The target is a DNA replication complex GINS family protein from an unclassified Thermococcus.

Target sequence: MSEPFVPVKFLVSVGDYKEGMMYLIEPEVAKVLWTVGAVEVIDEIGKMVGEVDRAVMEEKESEPLTELPKNLYERAEFWIWYTEEYIRRNSRRAPVDDINVRLAKLANLKKKLRTLRAIRLRKILTTAMLRPHSDGILARLTPEEAEVYEYLSTVVERWLG

Starting antibody Fv, numbered sequentially along each chain: VH: DVQLQQSGAELVRPGASVKLSCKASGYTGEDIMFHWVKQTPVHGLEWIGAIIMELGILAYSQKFKGKATKTADKSSSTAYMELRSLTSEDSAVYYCTIWNFNTNDFAYWGQGTLVTVSS VL: DIVMTQSPKSMSMSVGERVTLSCKASENINNGISWYQQKPEQSPKLLIYGDSDRHTGVPDRFTGSGSATDFTLTLSSVQAEDLADYYCGQDYHLPKTFGAGTKLELK

Structure prediction before any mutation:
């Protein structure tokens, strides 16, 4: 189970969660409960865009990899999922302005996230070239990035001998 | 095809308890969300609650909290509902149904279980 | 809770007539409405979901339509086998709620 980071308001009581109260819950649970109508998701895609944008700017200004906010990629993936599903369920009936604003935020988040991944990948590649299998970089990598780094380190060592 | 087989009719006395079952077959999704619905002539169709089998999550209508206890057996794809402290107001047909996550509706219904509470 | 108001309570029709059933939600449910058919001593059967999509095997004569809070189920030409109670239900929020039903009778 992932960390509980999705803000929701319960529309009915579910287990120990009380109707009418707000909680942070795990994204896996939030997806199911929102799909069936048990919760209202408090939409934070705008906040997520701002966080990713700040991470991009900090990454551009830093030669070494920056330390990302906790679970940044996982949180961004949830807001992409939520916004895509909201649009899919509501595109025929919701006000056009609401859908267009959500589409704009979604596109912006995806673009900024791709930018961040690209900048960090360049730094990961460079580090694998110069310092393969270094422990010093690991604290600044996500688990996915750490796997990429170790694979690249192995390739580099084999190639250079 | 998805099929839901519910337990048979119950004739019970006031104050007793009854445990209803609903077995799903032919369901191929990753998670099964069973819902229970009560039907009476006076109140029509009333949602009681749900259980999400994989997550072990229970949702309740506040009206039925304390009256209905829901459990499930993942290995047999069977949901159970126990009705306690029965009164004549609990006499009804009880349906189980499975939520379709692709269409967001109740596509699959059991045949219903008639519960009759009589003195 | 979202209240679903269904009308009429009942109607009598001849085979081949066009029938329109109404369902009104107490708040915006987007396209989260479904229509069910229930024949005597049977469980409900899904006809329409997502306001206008037919469930597999449902004849073309059943058409769902509507907007936000006002929804209709139309039978273009009633058949004898269409004798049943018809319910709308909202799938937008828990608790799931249903209309009181419309009884369709022949003659």
């Amino acid at each position: 189970m992932s960390e509980p980071f999705v803000p929701v308001k319960f529309l009915v009581s579910v287990g120990d969660y009380k109707e009418g109260m707000m909680y942070l819950i795990e994204p896996e649970v939030a997806k199911v409960l929102w799909t069936v109508g048990a919760v209202e998701v408090i939409d934070e895609i705008g906040k997520m865009v701002g966080e990713v944008d700040r991470a991009v700017m900090e990454e551009k200004e830093s030669e070494p990899l920056t330390e990302l906010p906790k679970n940044l990629y996982e949180r961004a993936e949830f807001w992409i999922w939520y916004t895509e599903e909201y649009i899919r369920r509501n595109s025929r009936r919701a006000p056009v302005d609401d859908i267009n604003v959500r589409l704009a935020k979604l596109a912006n988040l995806k673009k900024k996230l791709r930018t961040l991944r690209a900048i960090r990948l360049r730094k990961i590649l460079t580090t694998a070239m110069l310092r393969p299998h270094s422990d010093g970089i690991l604290a600044r990598l996500t688990p996915e990035e750490a796997e990429v780094y170790e694979y690249l380190s192995t390739v580099v060592e084999r190639w250079l001998g | 095809d998805v099929q839901l087989q519910q337990s048979g009719a119950e004739l019970v006395r006031p104050g007793a308890s009854v445990k209803l079952s609903c077995k799903a077959s032919g369901y191929t999704g990753e998670d099964i969300m069973f819902h229970w619905v009560k039907q009476t002539p006076v109140h029509g169709l009333e949602w009681i609650g749900a259980i999400i089998m994989e997550l072990g999550i229970l949702a309740y209508s506040q009206k039925f909290k304390g009256k209905a206890t829901k459990t499930a057996d993942k290995s047999s794809s069977t949901a159970y509902m126990e009705l306690r402290s029965l009164t004549s107001e609990d006499s009804a047909v009880y349906y189980c149904t499975i939520w379709n996550f692709n269409t967001n509706d109740f596509a699959y219904w059991g045949q219903g279980t008639l519960v009759t509470v009589s003195s | 809770d979202i209240v679903m108001t269904q009308s009429p309570k009942s109607m009598s029709m001849s085979v081949g007539e066009r029938v329109t059933l109404s369902c009104k939600a107490s708040e915006n449910i987007n396209n989260g409405i479904s229509w069910y058919q229930q024949k005597p001593e049977q469980s409900p059967k899904l006809l329409i979901y997502g306001d206008s999509d037919r469930h597999t095997g449902v004849p073309d004569r059943f058409t769902g339509s509507g907007s936000a809070t006002d929804f209709t189920l139309t039978l273009s030409s009633v058949q004898a086998e269409d004798l049943a109670d018809y319910y709308c239900g909202q799938d937008y929020h828990l608790p799931k709620t249903f209309g009181a039903g419309t009884k369709l009778e022949l003659k």

All structures and binding effects described here are predictions, not measurements.

The first trial, light-chain Asp51Ala, was disfavored by the calculation relative to the starting design, the initial incumbent. Asp51, in CDR-L2, had formed a salt bridge with Arg93 in a target loop. Alanine cannot pair with arginine, which may explain why the variant could not be placed confidently on the target.

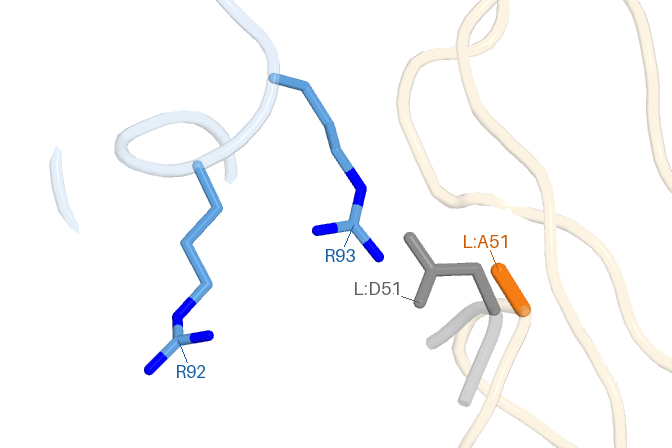
Light-chain Asp51Ala beside target Arg92 and Arg93, with the old side chain gray, the new one orange and target residues blue. Throughout, dashed lines are the polar contacts of just the one model drawn; the text goes by what most predictions agree on, which may be fewer bonds.

Heavy-chain Leu55Phe + Ile57Thr + light-chain Asp51Ala scored below the incumbent. In CDR-H2, Leu55 and Ile57 had rested against Val32 and Val29 of a target helix. The binding mode was again uncertain, and since Asp51Ala was unfavorable alone, the trial said little about the bulkier phenylalanine or the more polar threonine.

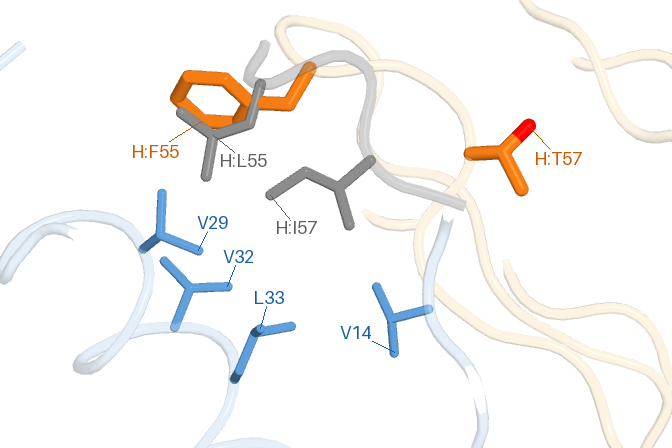
Heavy-chain Leu55Phe + Ile57Thr, overlaid on the earlier pose, with target Val14, Val29, Val32 and Leu33.

Light-chain Lys96Ile was predicted to diminish binding. This CDR-L3 lysine had donated a hydrogen bond to the backbone of target Val36. An isoleucine side chain has no donor, and no reliable pose emerged.

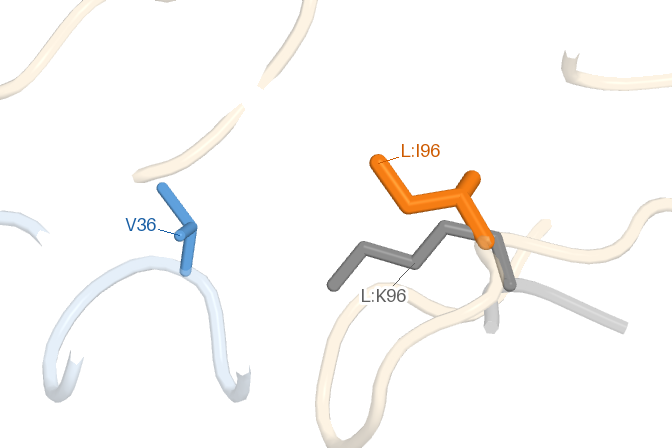
Light-chain Lys96Ile next to target Val36.

Light-chain Lys96Gly was computed to be unfavorable, and also left the placement unresolved. With both a branched side chain and none at all faring poorly, the likely common cause was loss of the amino group that reached target Val36.

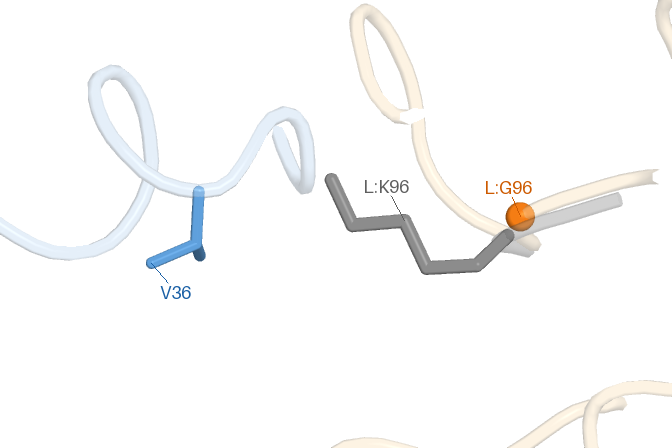
Light-chain Lys96Gly with target Val36.

The calculation disfavored light-chain Ser52Gly + Asp53Glu + Leu94Ala. Ser52 had hydrogen-bonded to target Arg92, and Asp53 had formed a salt bridge with it. Leu94, in CDR-L3, had nestled against target Val12, Gly37 and Ala38, with a main-chain hydrogen bond to Gly37. The mutations removed a hydroxyl, lengthened an acid and trimmed a hydrophobic anchor, but the pose was uncertain and their effects could not be separated.

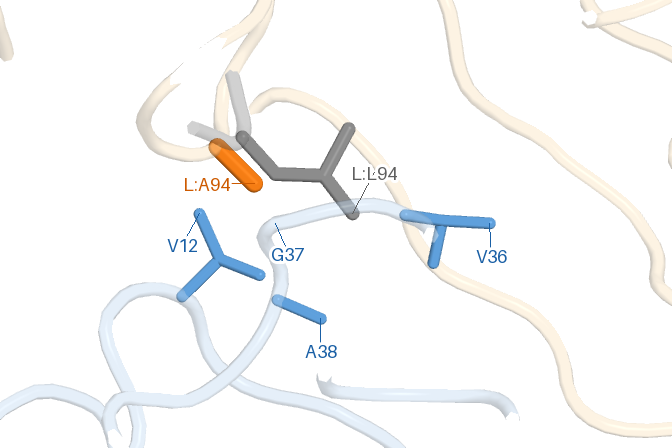
Light-chain Leu94Ala among target Val12, Val36, Gly37 and Ala38.

Light-chain Asn31Tyr + Asp51Ser + Asp91Arg was predicted to be damaging. Asn31, in CDR-L1, had hydrogen-bonded to the backbone of target Arg89, which Asp91 only grazed. No dependable complex was obtained. Removing the Asp51 salt bridge and adding a positive charge near an arginine-rich surface were both plausible causes.

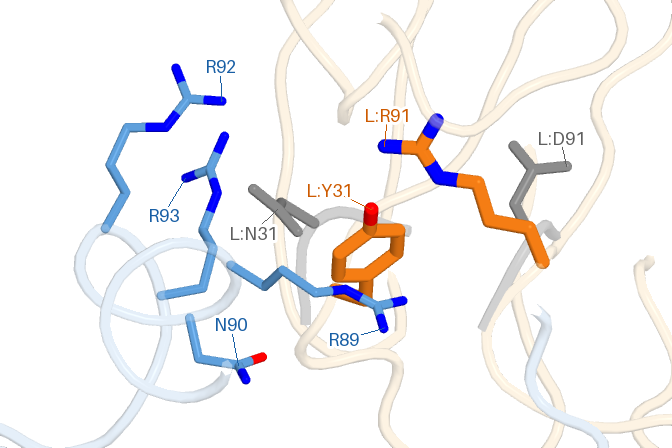
Light-chain Asn31Tyr + Asp91Arg, superposed on the earlier pose, with target Arg89, Asn90, Arg92 and Arg93.

Light-chain Ser52Asp was predicted to be tolerated, scoring about level with the incumbent, which stayed. The serine's hydrogen bond to target Arg92 became a salt bridge. Asp53 already paired with that arginine, so another carboxylate may have had little to add.

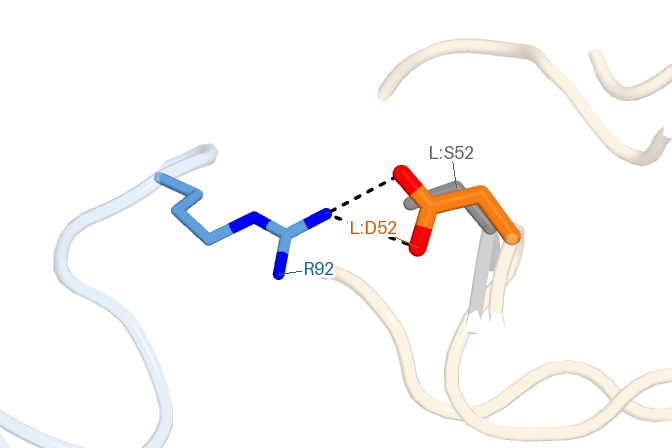
Light-chain Ser52Asp beside target Arg92.

Heavy-chain Met33Ile + light-chain Gly50Glu + Asp51Tyr scored below the incumbent. Met33, in CDR-H1, had lain against target Val36, and the Gly50 backbone had hydrogen-bonded to target Arg92. The variant had no well-defined pose. Like every earlier replacement of Asp51, it gave up the acid facing Arg93, though the other mutations may have contributed.

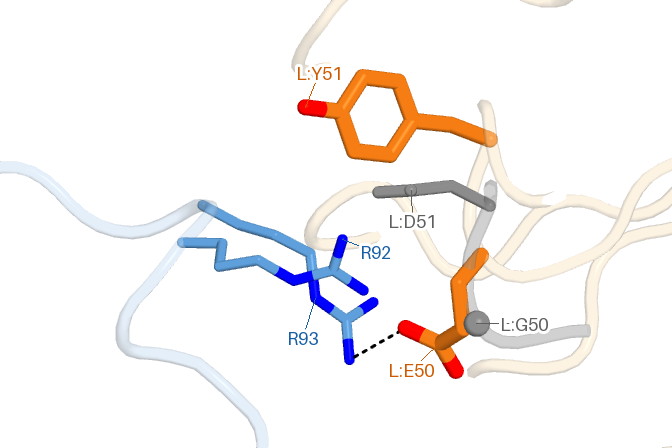
Light-chain Gly50Glu + Asp51Tyr near target Arg92 and Arg93.

Heavy-chain Glu54Ile was favored by the calculation and became the incumbent. The CDR-H2 glutamate had made no consistent contact, and the isoleucine only brushed target Val32. Nearby, however, Leu55 gained packing against target Leu33 and Ile57 against target Val14, while light-chain Asp51 added packing against Arg93. Removing a charge beside this hydrophobic face probably let the loop settle better.

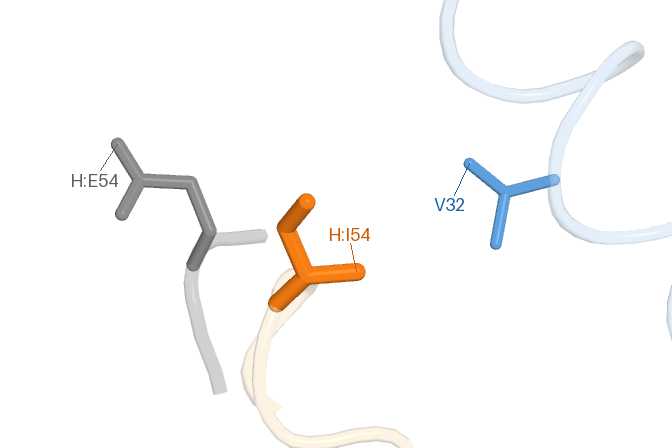
Heavy-chain Glu54Ile next to target Val32.

Heavy-chain Met33Lys + light-chain Tyr92Thr + His93Arg was computed to be strongly unfavorable. In CDR-L3, His93 had leaned on target Leu11 and Glu40, while Tyr92 had lightly touched Gly37 and Asn90. The complex could not be modelled with confidence. Putting a charge where Met33 had covered target Val36 was a plausible liability, but it was not tested alone.

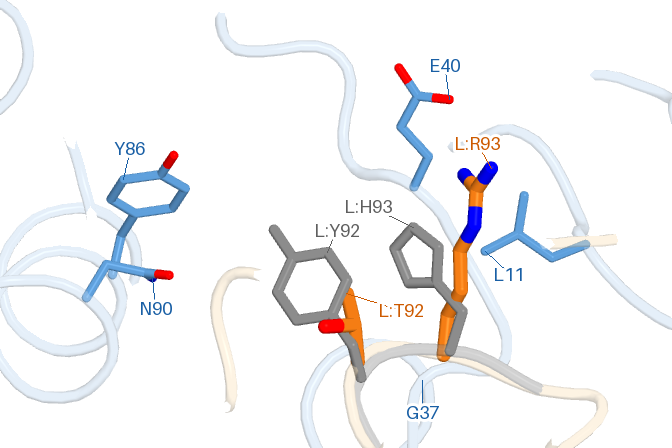
Light-chain Tyr92Thr + His93Arg with target Leu11, Gly37, Glu40, Tyr86 and Asn90.

Heavy-chain Asn104Ile was predicted to boost binding and was carried forward. The CDR-H3 asparagine had skimmed target Thr35 and Arg89, whereas the isoleucine held no persistent contact. Heavy-chain framework Trp47 gained packing on target Val12, and light-chain Asn31 lost its packing on Arg93. These contacts did not clearly explain the gain, which may have been indirect.

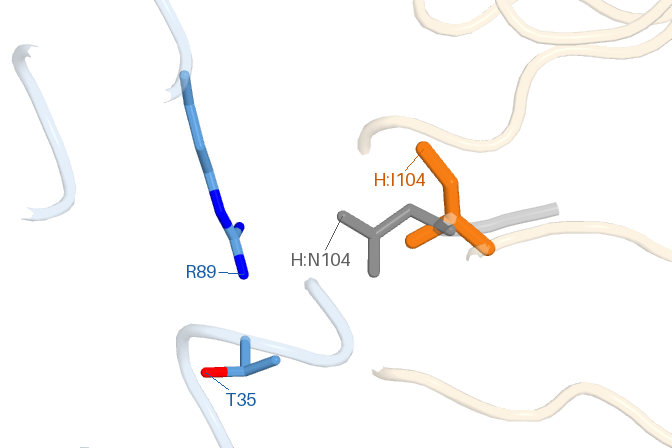
Heavy-chain Asn104Ile near target Thr35 and Arg89.

Heavy-chain Ile54Tyr + Ile57Val + light-chain Asn30Thr scored far below the incumbent. Ile54 by now sat against target Val32, a contact tyrosine did not keep. Ile57 had covered target Val14 and Gly15, but the shorter valine only grazed Val14 and Leu33, and Leu55 lost its hold on Leu33. In CDR-L1, Thr30 traded the asparagine's hydrogen bond and packing with target Asn90 for packing on Arg93. Looser CDR-H2 packing and the missing hydrogen bond could each have mattered.

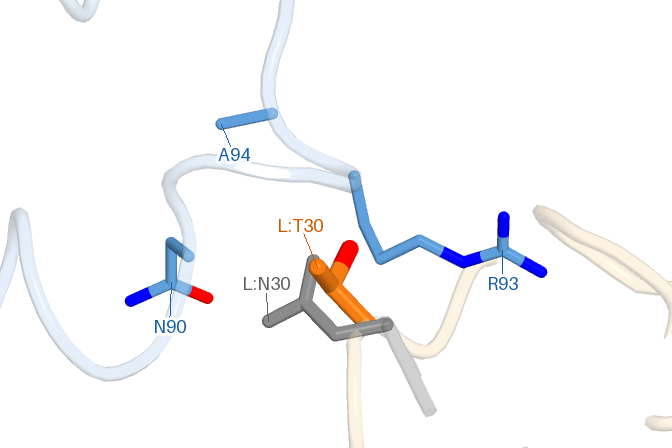
Light-chain Asn30Thr with target Asn90, Arg93 and Ala94.

Heavy-chain Phe101Asn was predicted to be severely damaging. The CDR-H3 phenyl ring had spanned target Val32 and Val36, one helical turn apart, whereas the asparagine packed only against Thr35. New packing of heavy-chain Ile104 on Arg89 and light-chain Asn31 on Arg93 did not compensate. A small polar amide was apparently a poor cover for these valines.

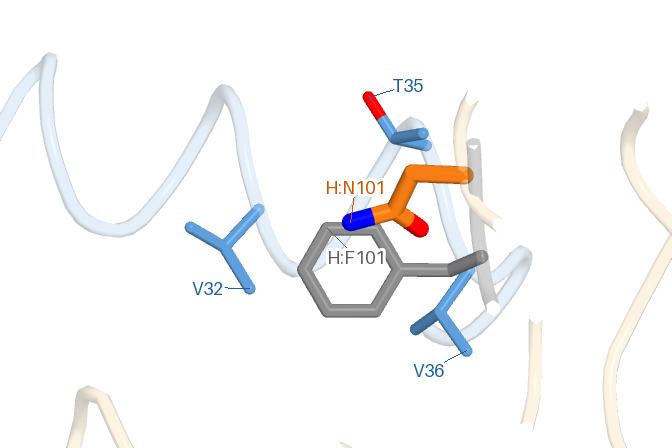
Heavy-chain Phe101Asn beside target Val32, Thr35 and Val36.

Heavy-chain Ala59Asn was strongly disfavored by the calculation, with no trustworthy pose. Ala59 had made only glancing contact with target Val12, Ser13 and Val14. Its neighbors Leu58 and Tyr60, however, had formed main-chain hydrogen bonds to target Gly15 and Ser13 in the starting design. A larger, polar side chain may not have fitted where the backbones ran so close.

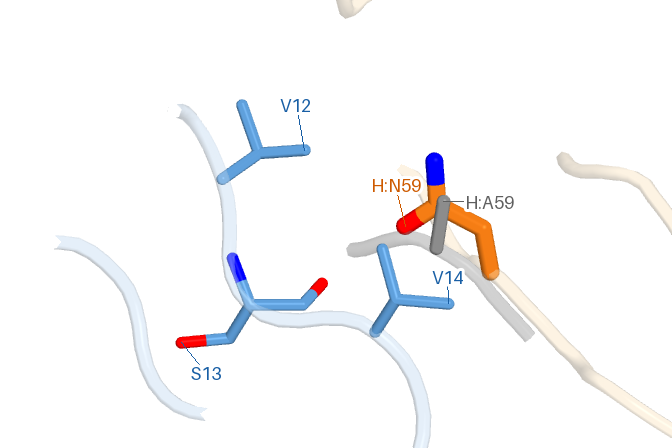
Heavy-chain Ala59Asn alongside target Val12, Ser13 and Val14.

Heavy-chain Trp99Asn + Phe106Arg + light-chain Asn31Gly was predicted to be advantageous and took over as the incumbent. In CDR-H3, Asn99 gave up the tryptophan's packing on target Val36, and position 106 had no stable contact before or after. Gly31, like the asparagine, just grazed target Arg93. The gains appeared at light-chain Tyr92, which packed against target Arg89, formed a backbone hydrogen bond with it, and hydrogen-bonded to Asn90. Smaller side chains may have allowed a closer approach, but no single mutation could be credited.

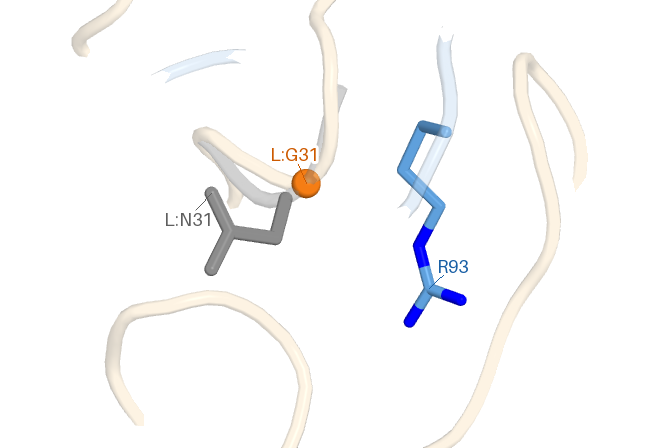
Light-chain Asn31Gly near target Arg93.

Heavy-chain Ile57Met + Asn100Asp + light-chain Gly32Asp scored above the incumbent and replaced it. Met57 kept the packing on target Val14 but not on Gly15, and light-chain Tyr92 lost its backbone hydrogen bond to Arg89. Neither new aspartate, nor the residue it replaced, touched the target consistently. The contacts therefore did not account for the gain, although added negative charge might have suited the target's arginines at a distance.

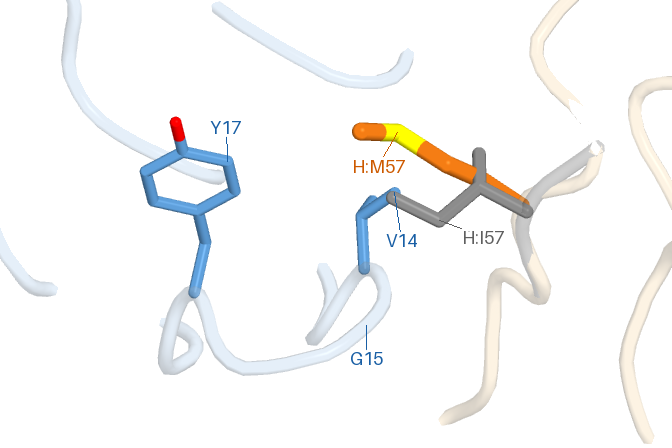
Heavy-chain Ile57Met with target Val14, Gly15 and Tyr17.

This last incumbent was the best design overall, scoring far above the start with a confidently predicted interface. It carried heavy-chain Glu54Ile + Ile57Met + Trp99Asn + Asn100Asp + Asn104Ile + Phe106Arg and light-chain Asn31Gly + Gly32Asp.

Final sequence: VH: DVQLQQSGAELVRPGASVKLSCKASGYTGEDIMFHWVKQTPVHGLEWIGAIIMILGMLAYSQKFKGKATKTADKSSSTAYMELRSLTSEDSAVYYCTINDFNTIDRAYWGQGTLVTVSS VL: DIVMTQSPKSMSMSVGERVTLSCKASENINGDISWYQQKPEQSPKLLIYGDSDRHTGVPDRFTGSGSATDFTLTLSSVQAEDLADYYCGQDYHLPKTFGAGTKLELK

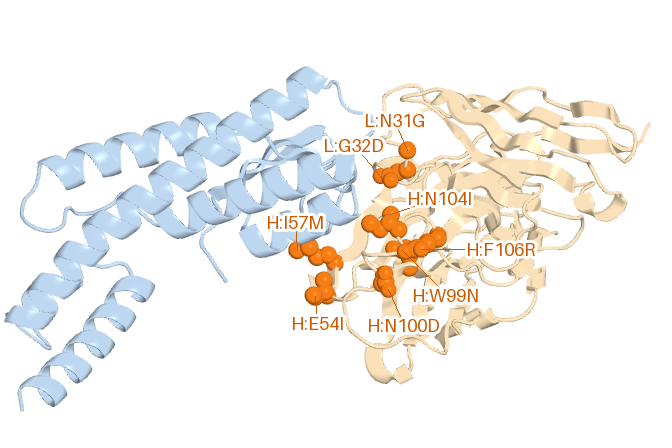
The whole final complex, with the target pale blue, the binder pale orange and side chains that differ from the start as orange spheres.

The predictions favored hydrophobic cover for the target helix from Val29 to Val36. Heavy-chain Met33, Ile54, Leu55, Phe101 and Ile104 supplied it in the final model, with the clearest evidence for a large nonpolar residue at 101 and for isoleucine over glutamate at 54. Trp99 could be spared, at least alongside its accompanying mutations.

Along the target loop from Leu11 to Gly15, they favored a close backbone pairing through heavy-chain Leu58 and Tyr60, with a small residue at 59. Heavy-chain Gln62 hydrogen-bonded to Ser13, while heavy-chain Trp47 and Met57 and light-chain His93, Leu94 and Pro95 covered the loop's nonpolar side chains. Leu94 also kept its main-chain bond to target Gly37.

Around target Asn90 and Arg93, the predictions favored polar partners: an acid at light-chain 51 for Arg93, with light-chain Asn30 and Tyr92 against Asn90. An extra acid facing Arg92 brought no computed benefit. Light-chain Lys96 was preferred to both replacements, although its hydrogen bond was not among the final contacts, and light-chain Asp1 near target Glu19 remained an untested like-charge pairing. Above all, the calculations argued against neutralizing light-chain Asp51, enlarging heavy-chain Ala59, or putting small polar or charged side chains against the helix's valines.